The target is an SGNH/GDSL hydrolase family protein from Bacteroidales.

Target sequence: MYSYSGSTICNTGYRDEDYSDRSFINRTTLLGNPDIILICGGTNDRWANAPIGNYQYSNWKRADLYCFRPALAKLLSDLRQRHPNVDIYFILNSELKDEINESVRKICKTYQVPVIALHNIDKKNGHPTIKGMRSLADQVLKVIKK

Starting minibinder sequence: MTINVEILLPDSEGLAEAIFRLNDDGSFDIESDDEDLSDIESLQLFEDEDGNYFVAPSFSEAFILVIKFNDDDDN

Computed backbone of the complex, before any changes:
Amino acid sequence: MYSYSGSTICNTGYRDEDYSDRSFINRTTLLGNPDIILICGGTNDRWANAPIGNYQYSNWKRADLYCFRPALAKLLSDLRQRHPNVDIYFILNSELKDEINESVRKICKTYQVPVIALHNIDKKNGHPTIKGMRSLADQVLKVIKK
Amino acid sequence: MTINVEILLPDSEGLAEAIFRLNDDGSFDIESDDEDLSDIESLQLFEDEDGNYFVAPSFSEAFILVIKFNDDDDN
């Protein structure tokens, strides 16, 4: 059982560990000057049982960022501020059929970030196969505006 | 043509970088000094029927992928 197998968007990790050294909300300054940013996340927050929190779109305090909804909103807000002319997309694992999925869709809509809800991705040992990667690319390309 | 890809992985200190370079025969070469990207086929380039490109990762759950398309780099 690995307590450190993946990162979360928010600062809460597996076994209530503080993931602020690896969470996506604390690593947004590294992205350079791209044409497109794609974010895939939320699964680890779900499996770590991170608190969902309330919808919050401003005035985040440190404690708020340990909850999924405020942290995702802060992530997207920071990216929109730092990269105002970059296309941003969220890749959602459609197998998440709970409040995480609903939260992603609502928060991304608020920041006008299209959600690419992946389905039918062929996998082996938890990772997309080449066939799965083709399917992922096809699904993304159908959404991405050039 | 080149496609610059940077990816933020859960366990890396910073962005891992790769460059996809289109050859005259339609194949792509991958250039990366990052050991997370150079040792496995972690990134694959795909083209749709309209000539659009996407670089798909083999990672499934947590990443931030940034892509930059460069048409010309020589004058």

All structures and effects on binding described here come from computation rather than measurement.

## Mutant 1: E13K+Y53W+E61R

In the starting binder, loop residue E61 hydrogen-bonds to target T43, while E13 only grazes target R27 and L30, and Y53 target L141. Predicted binding is greatly reduced, and the starting design remains the parent sequence. The mutant cannot be placed reliably on the target, so its contacts offer no explanation.

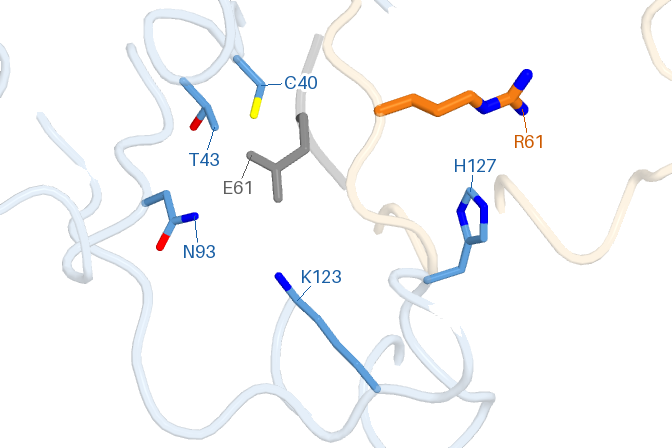
E61R overlaid on the parent pose, with the old side chain gray, the new one orange, and target T43, N93 and K123 blue. In every panel, a dashed line is a polar contact in that particular model; a bond that most other predictions lack is treated as absent in the text.

## Mutant 2: L15A+Q44R

Binder loop residue L15 rests against target L30 and L31, and Q44, on strand 4, against the target helix at I130 and M133. The mutant comes out ahead in the prediction and becomes the parent sequence. R44 keeps the helix contacts, A15 only brushes L30, and binder S60 loses its hydrogen bond to target G126. These changes do not explain the gain.

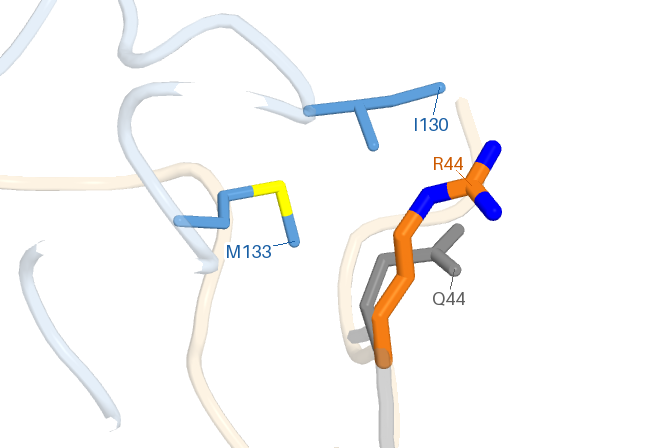
Q44R beside target I130 and M133.

## Mutant 3: E6T+F69Y

Binder E6, on strand 1, hydrogen-bonds to the backbone of target G32. F69, on strand 6, contacts target D35 and I36, with a backbone hydrogen bond to D35. The edits are expected to enhance affinity and are carried forward. Y69 stays on D35 and T6 hardly reaches the target, but binder L8 now meets target L31, and the backbones of binder E13 and G14 bond to target R27. Better seating of this loop may account for the improvement.

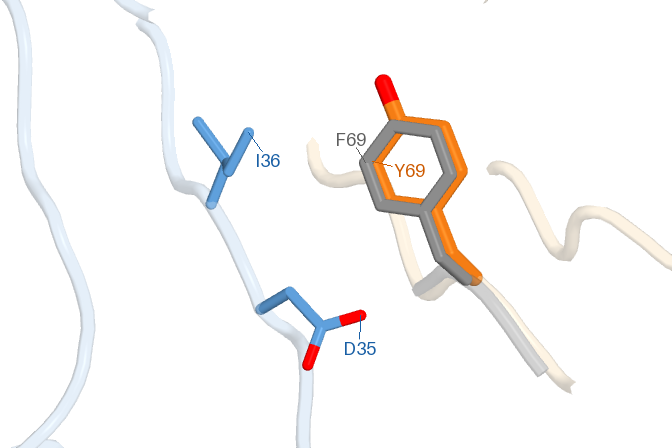
F69Y next to target D35 and I36.

## Mutant 4: S60V+L65K

The binder's S60 makes a backbone hydrogen bond to target N93. L65, on strand 6, pairs backbone to backbone with target L38 and lies against it. The predicted effect is strongly negative, so the parent sequence stands. No dependable pose emerges. Placing a charge beside hydrophobic L38 is a plausible cause, although S60V may contribute.

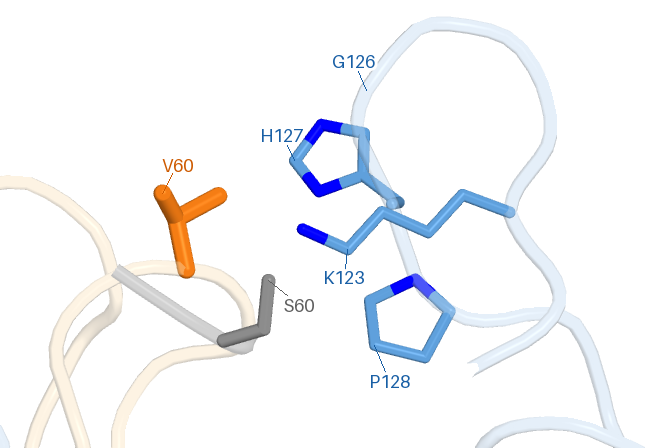
S60V overlaid on the parent pose, near target K123, G126, H127 and P128.

## Mutant 5: L8M+S60D

Binder L8, on strand 1, sits among target F24, R27, L30 and L31, while loop residue S60 bonds to target N93. This pair comes out behind in the prediction and is dropped. D60 keeps the bond, touches target P128 and forms a salt bridge with target K123, but M8 retains only R27. Lost hydrophobic packing may outweigh the new charge pair.

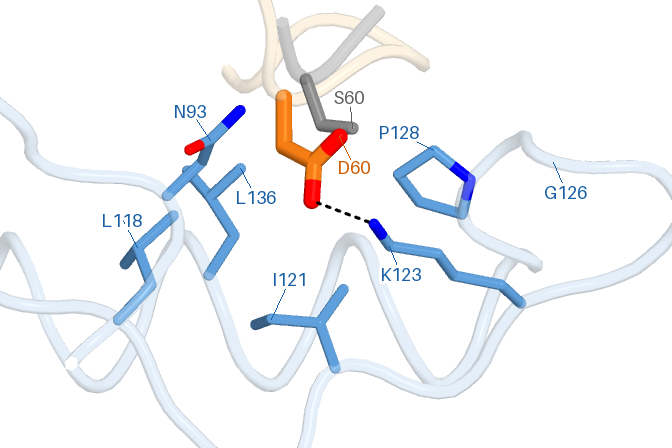
S60D with target N93, K123 and P128.

## Mutant 6: A62M+V66T

Binder loop residue A62 touches target F24, and V66, on strand 6, touches target L31, P34 and I37. Predicted binding is essentially unchanged, and the parent sequence is retained. T66 preserves the contacts of the similarly shaped valine. M62 extends to target T8 and G41 through N44, while binder L8 loses F24, so gains and losses may cancel.

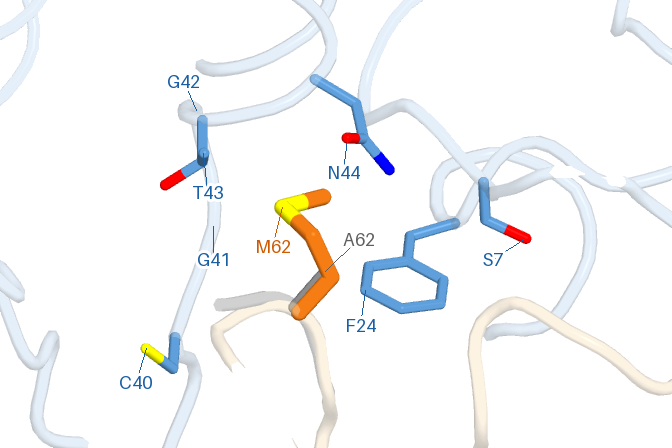
A62M beside target F24 and C40 through N44.

## Mutant 7: F54W+F59V+L65F

On binder strand 5, F54 covers a hydrophobic patch formed by target L38, L136, A137, V140 and L141. Binder L65 also meets L38, and F59 skims target H127 and P128. The combination is predicted to be very harmful and is discarded. Its placement is uncertain, but enlarging two side chains that share L38 could overcrowd the patch.

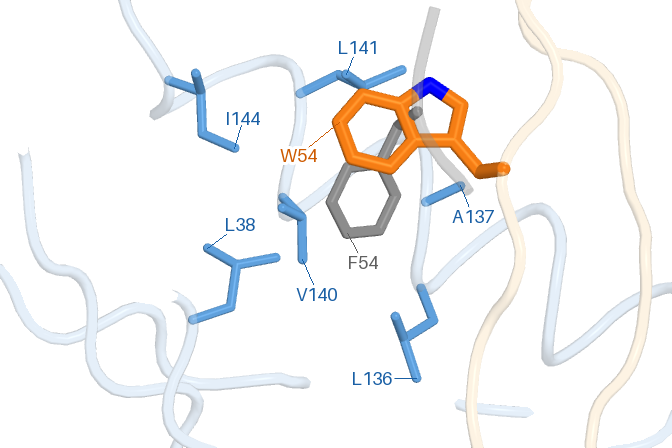
F54W with target L38, L136, A137, V140 and L141.

## Mutant 8: L43F+K68Q

Binder L43, on strand 4, has marginal contact with target M133. K68, on strand 6, lies against target P34 and forms a salt bridge with D35. The mutant falls far behind the parent sequence in the prediction. Neutral Q68 loses the bridge, F43 makes no consistent contact, and binder E47, D48 and A56 lose interactions with target R134, K145 and M133, respectively. Both the missing charge and a shift caused by the aromatic ring could matter.

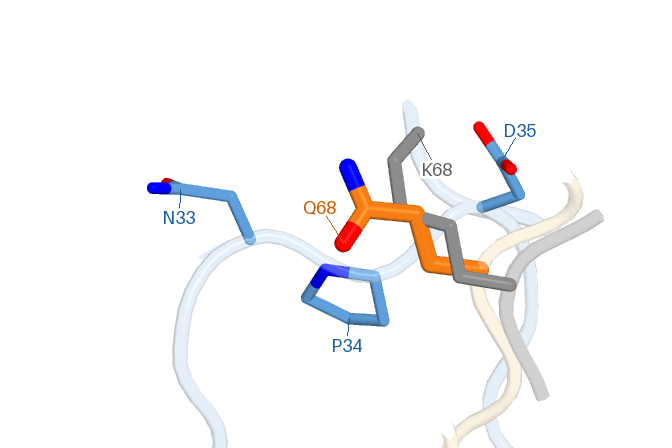
K68Q near target N33, P34 and D35.

## Mutant 9: E13M+E61T

The backbone of binder E13 bonds to target R27, while E61 has a hydrogen bond to target T43 and a salt bridge with K123. The edits are predicted to be harmless but offer no clear gain, and are not kept. M13 holds its backbone bond and adds contact with target D21 and R22, whereas T61 simply leans on T43. The polar interactions of E61 therefore seem dispensable, unless M13 compensates for them.

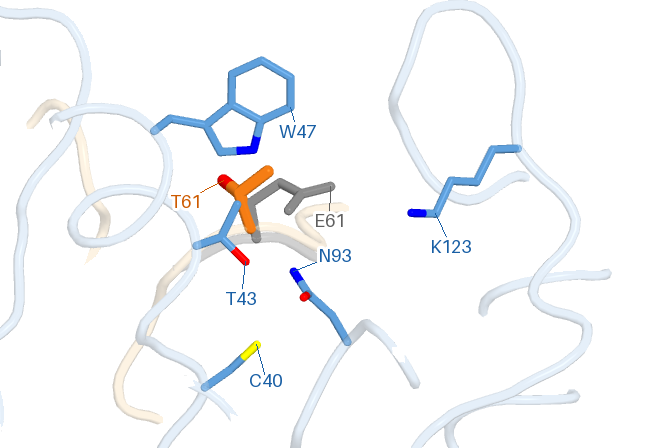
E61T with target T43, N93 and K123.

## Mutant 10: K68N+Y69K

Both binder positions engage target D35, K68 through its salt bridge and Y69 through packing and a backbone hydrogen bond. The edits are expected to reduce affinity and are set aside. N68 trades the bridge for a hydrogen bond to the D35 backbone, and K69 keeps only its backbone bond. A lysine moved one position along apparently cannot restore the charge pair, perhaps because adjacent strand residues point in opposite directions.

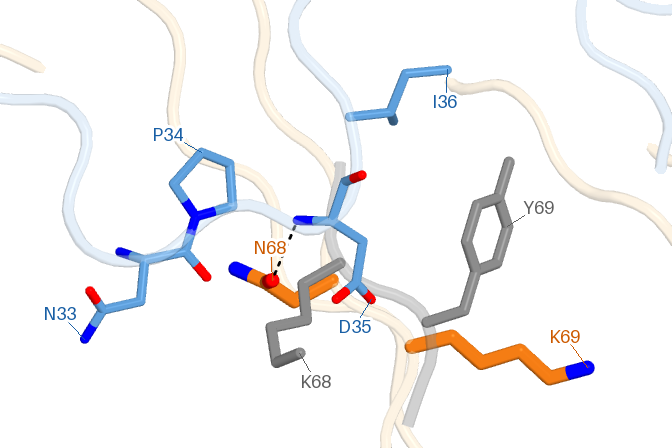
K68N+Y69K alongside target N33 through I36.

## Mutant 11: A15V+F63V+K68E

Binder A15 touches target L30, and K68 pairs with target D35. F63, on strand 6, shares a backbone bond with target C40 and rests on C40 and I91. Predicted binding is sharply reduced, leaving the parent sequence in place. V15 still meets L30, but V63 keeps only the backbone bond and E68 loses the bridge. Repulsion from D35 and removal of the aromatic ring are both likely contributors.

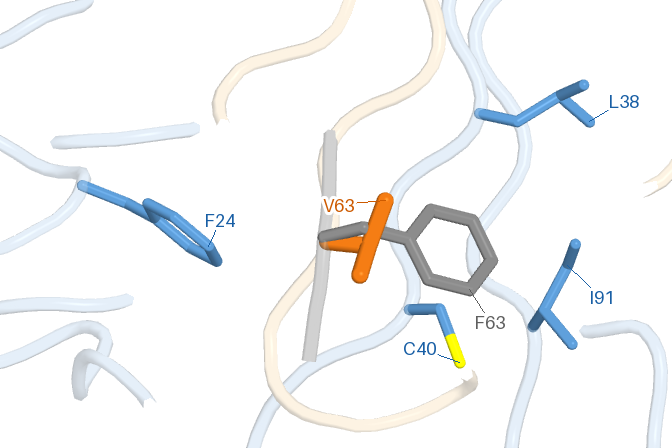
F63V with target F24, L38, C40 and I91.

## Mutant 12: L43Y+A62L

In the parent sequence, L43 scarcely reaches target M133 and A62 contacts target F24. The prediction puts this mutant far behind, and neither edit is kept. No trustworthy pose is found. Since position 62 accepts methionine in mutant 6, suspicion falls more on the aromatic residue at 43, though branched leucine may fit where flexible methionine does only with difficulty.

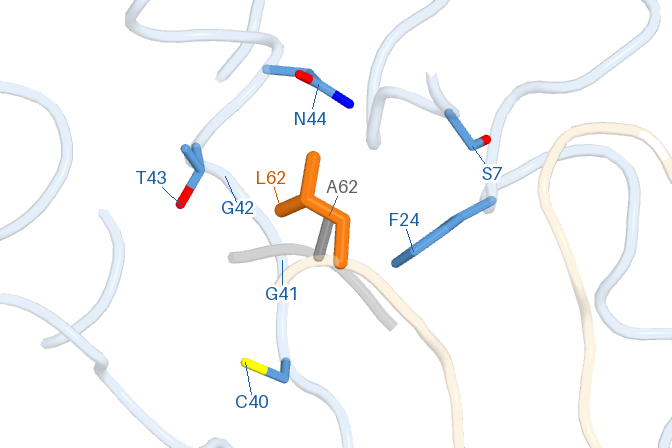
A62L beside target F24 and C40 through N44.

## Mutant 13: L9Y+I64V

Binder loop residue L9 bonds through its backbone to target R27, and I64, on strand 6, nestles among target F24, L31 and I39. A large loss of affinity is expected, so the parent sequence stays. Y9 has no stable contact, and V64 only grazes target I37 and L38. Losses extend to binder E13, F54 and E61, suggesting a shift of the whole binder that either edit could cause.

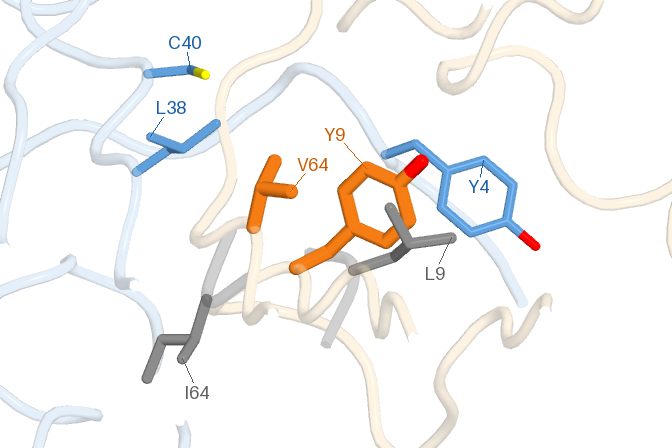
L9Y+I64V, with the parent binder overlaid on the mutant pose, near target Y4, L38 and C40.

## Mutant 14: R44E+E61D

Binder R44 lies against target I130, and E61 engages target T43 and K123. The predicted effect is large and negative, and the edits are rejected. E44 loses regular contact, D61 makes only glancing ones, and binder D48 and D50 lose salt bridges with target K145. Because mutant 9 tolerates losing the polar interactions of E61, charge reversal at 44 is a reasonable suspect, though it is not tested alone.

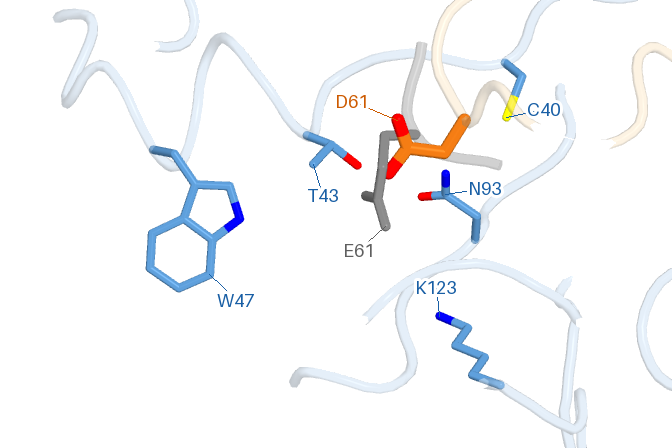
E61D with target C40, T43, N93 and K123.

## Mutant 15: A56L+P57V

On binder strand 5, A56 sits against target M133, and P57 lightly touches target P128, M133 and L136. These edits are predicted to be severely harmful and go no further. The binding mode is unresolved. Leucine may be too large for the space beside M133, or replacing proline may alter the following loop.

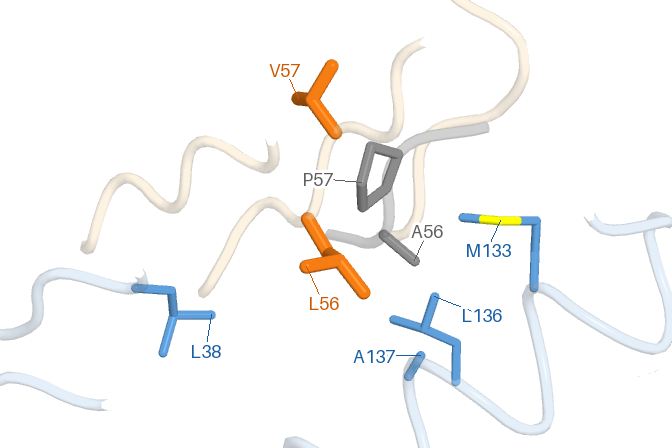
A56L+P57V near target L38, M133, L136 and A137.

## Mutant 16: L43Y+I64L+I67L

Binder L43 skims target M133, I64 contacts target F24, L31 and I39, and I67 pairs with the backbone of target D35 and I36. Predicted binding drops far below that of the parent sequence, which is retained. There is no reliable pose to interpret. L43Y recurs from mutant 12, but leucine also favors strands less than isoleucine does, so strand 6 may suffer too.

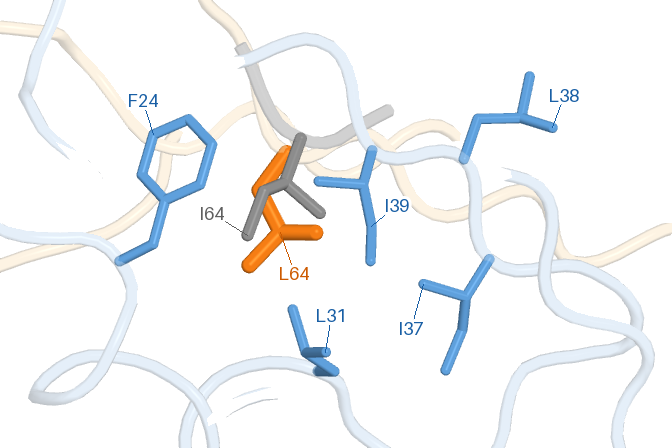
I64L among target F24, L31, I37, L38 and I39.

## Mutant 17: E47S+F54V+V66A

Binder E47, on strand 4, makes a backbone hydrogen bond to target R134. F54 spans target L38 and the helix from L136 to L141, and V66 touches target L31, P34 and I37. Predicted binding is improved, and all three edits are kept. S47 preserves the backbone bond, V54 retains A137 and L141, and A66 retains L31 and P34. Binder T6, R44 and I64 gain contact with target L31, M133 and L75, respectively, although binder D48 loses target L141 and E61 its hydrogen bond to T43. Smaller side chains may let the binder settle more closely, but no single edit can be credited.

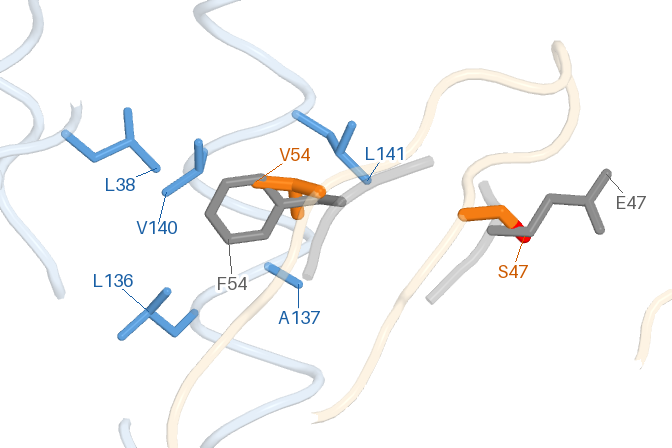
E47S+F54V with target L38, L136, A137, V140 and L141.

## What the predictions favor

The best design carries E6T+L15A+Q44R+E47S+F54V+V66A+F69Y. It comes out far ahead of the start in the prediction, with a confidently modelled interface.

Final sequence: MTINVTILLPDSEGAAEAIFRLNDDGSFDIESDDEDLSDIESLRLFSDEDGNYVVAPSFSEAFILAIKYNDDDDN

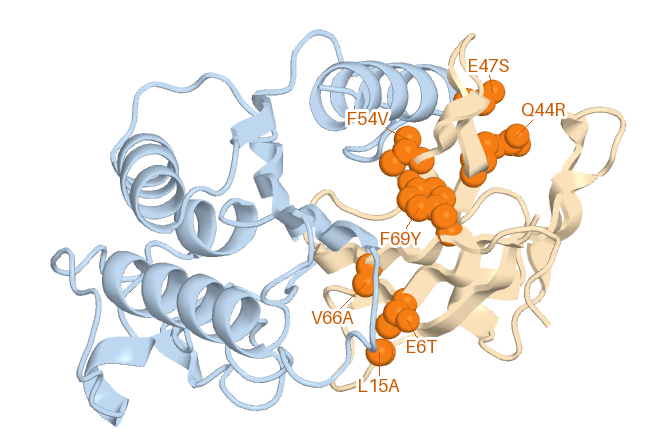
The final complex, with the target pale blue, the binder pale orange and side chains that differ from the start as orange spheres.

The predictions favor a binder strand, residues 63 to 69, that pairs backbone to backbone with target D35 through C40. Along it, they favor aromatic F63 against target C40, isoleucine at 64 among target F24, L31, I39 and L75, leucine at 65 beside target L38, and a positive charge at 68 for target D35. Every mutant that replaces K68 has reduced predicted binding.

Two regions support this strand. Binder L8 supplies hydrophobic contact with target F24, L30 and L31, while the following loop holds target R27 through backbone bonds. Against the target helix from I130 to L141, the favored design places long R44, aromatic F46 and compact V54 and A56. Alanine suffices at binder positions 15 and 66, and extra contacts alone do not ensure a predicted gain.

Because edits always come in groups, individual preferences remain inferences. With that caution, the predictions argue against aromatic residues at binder position 43, an acid at 44 or 68, added bulk at 54 or 56, a charged or aromatic residue at 65, and even conservative replacements of I64.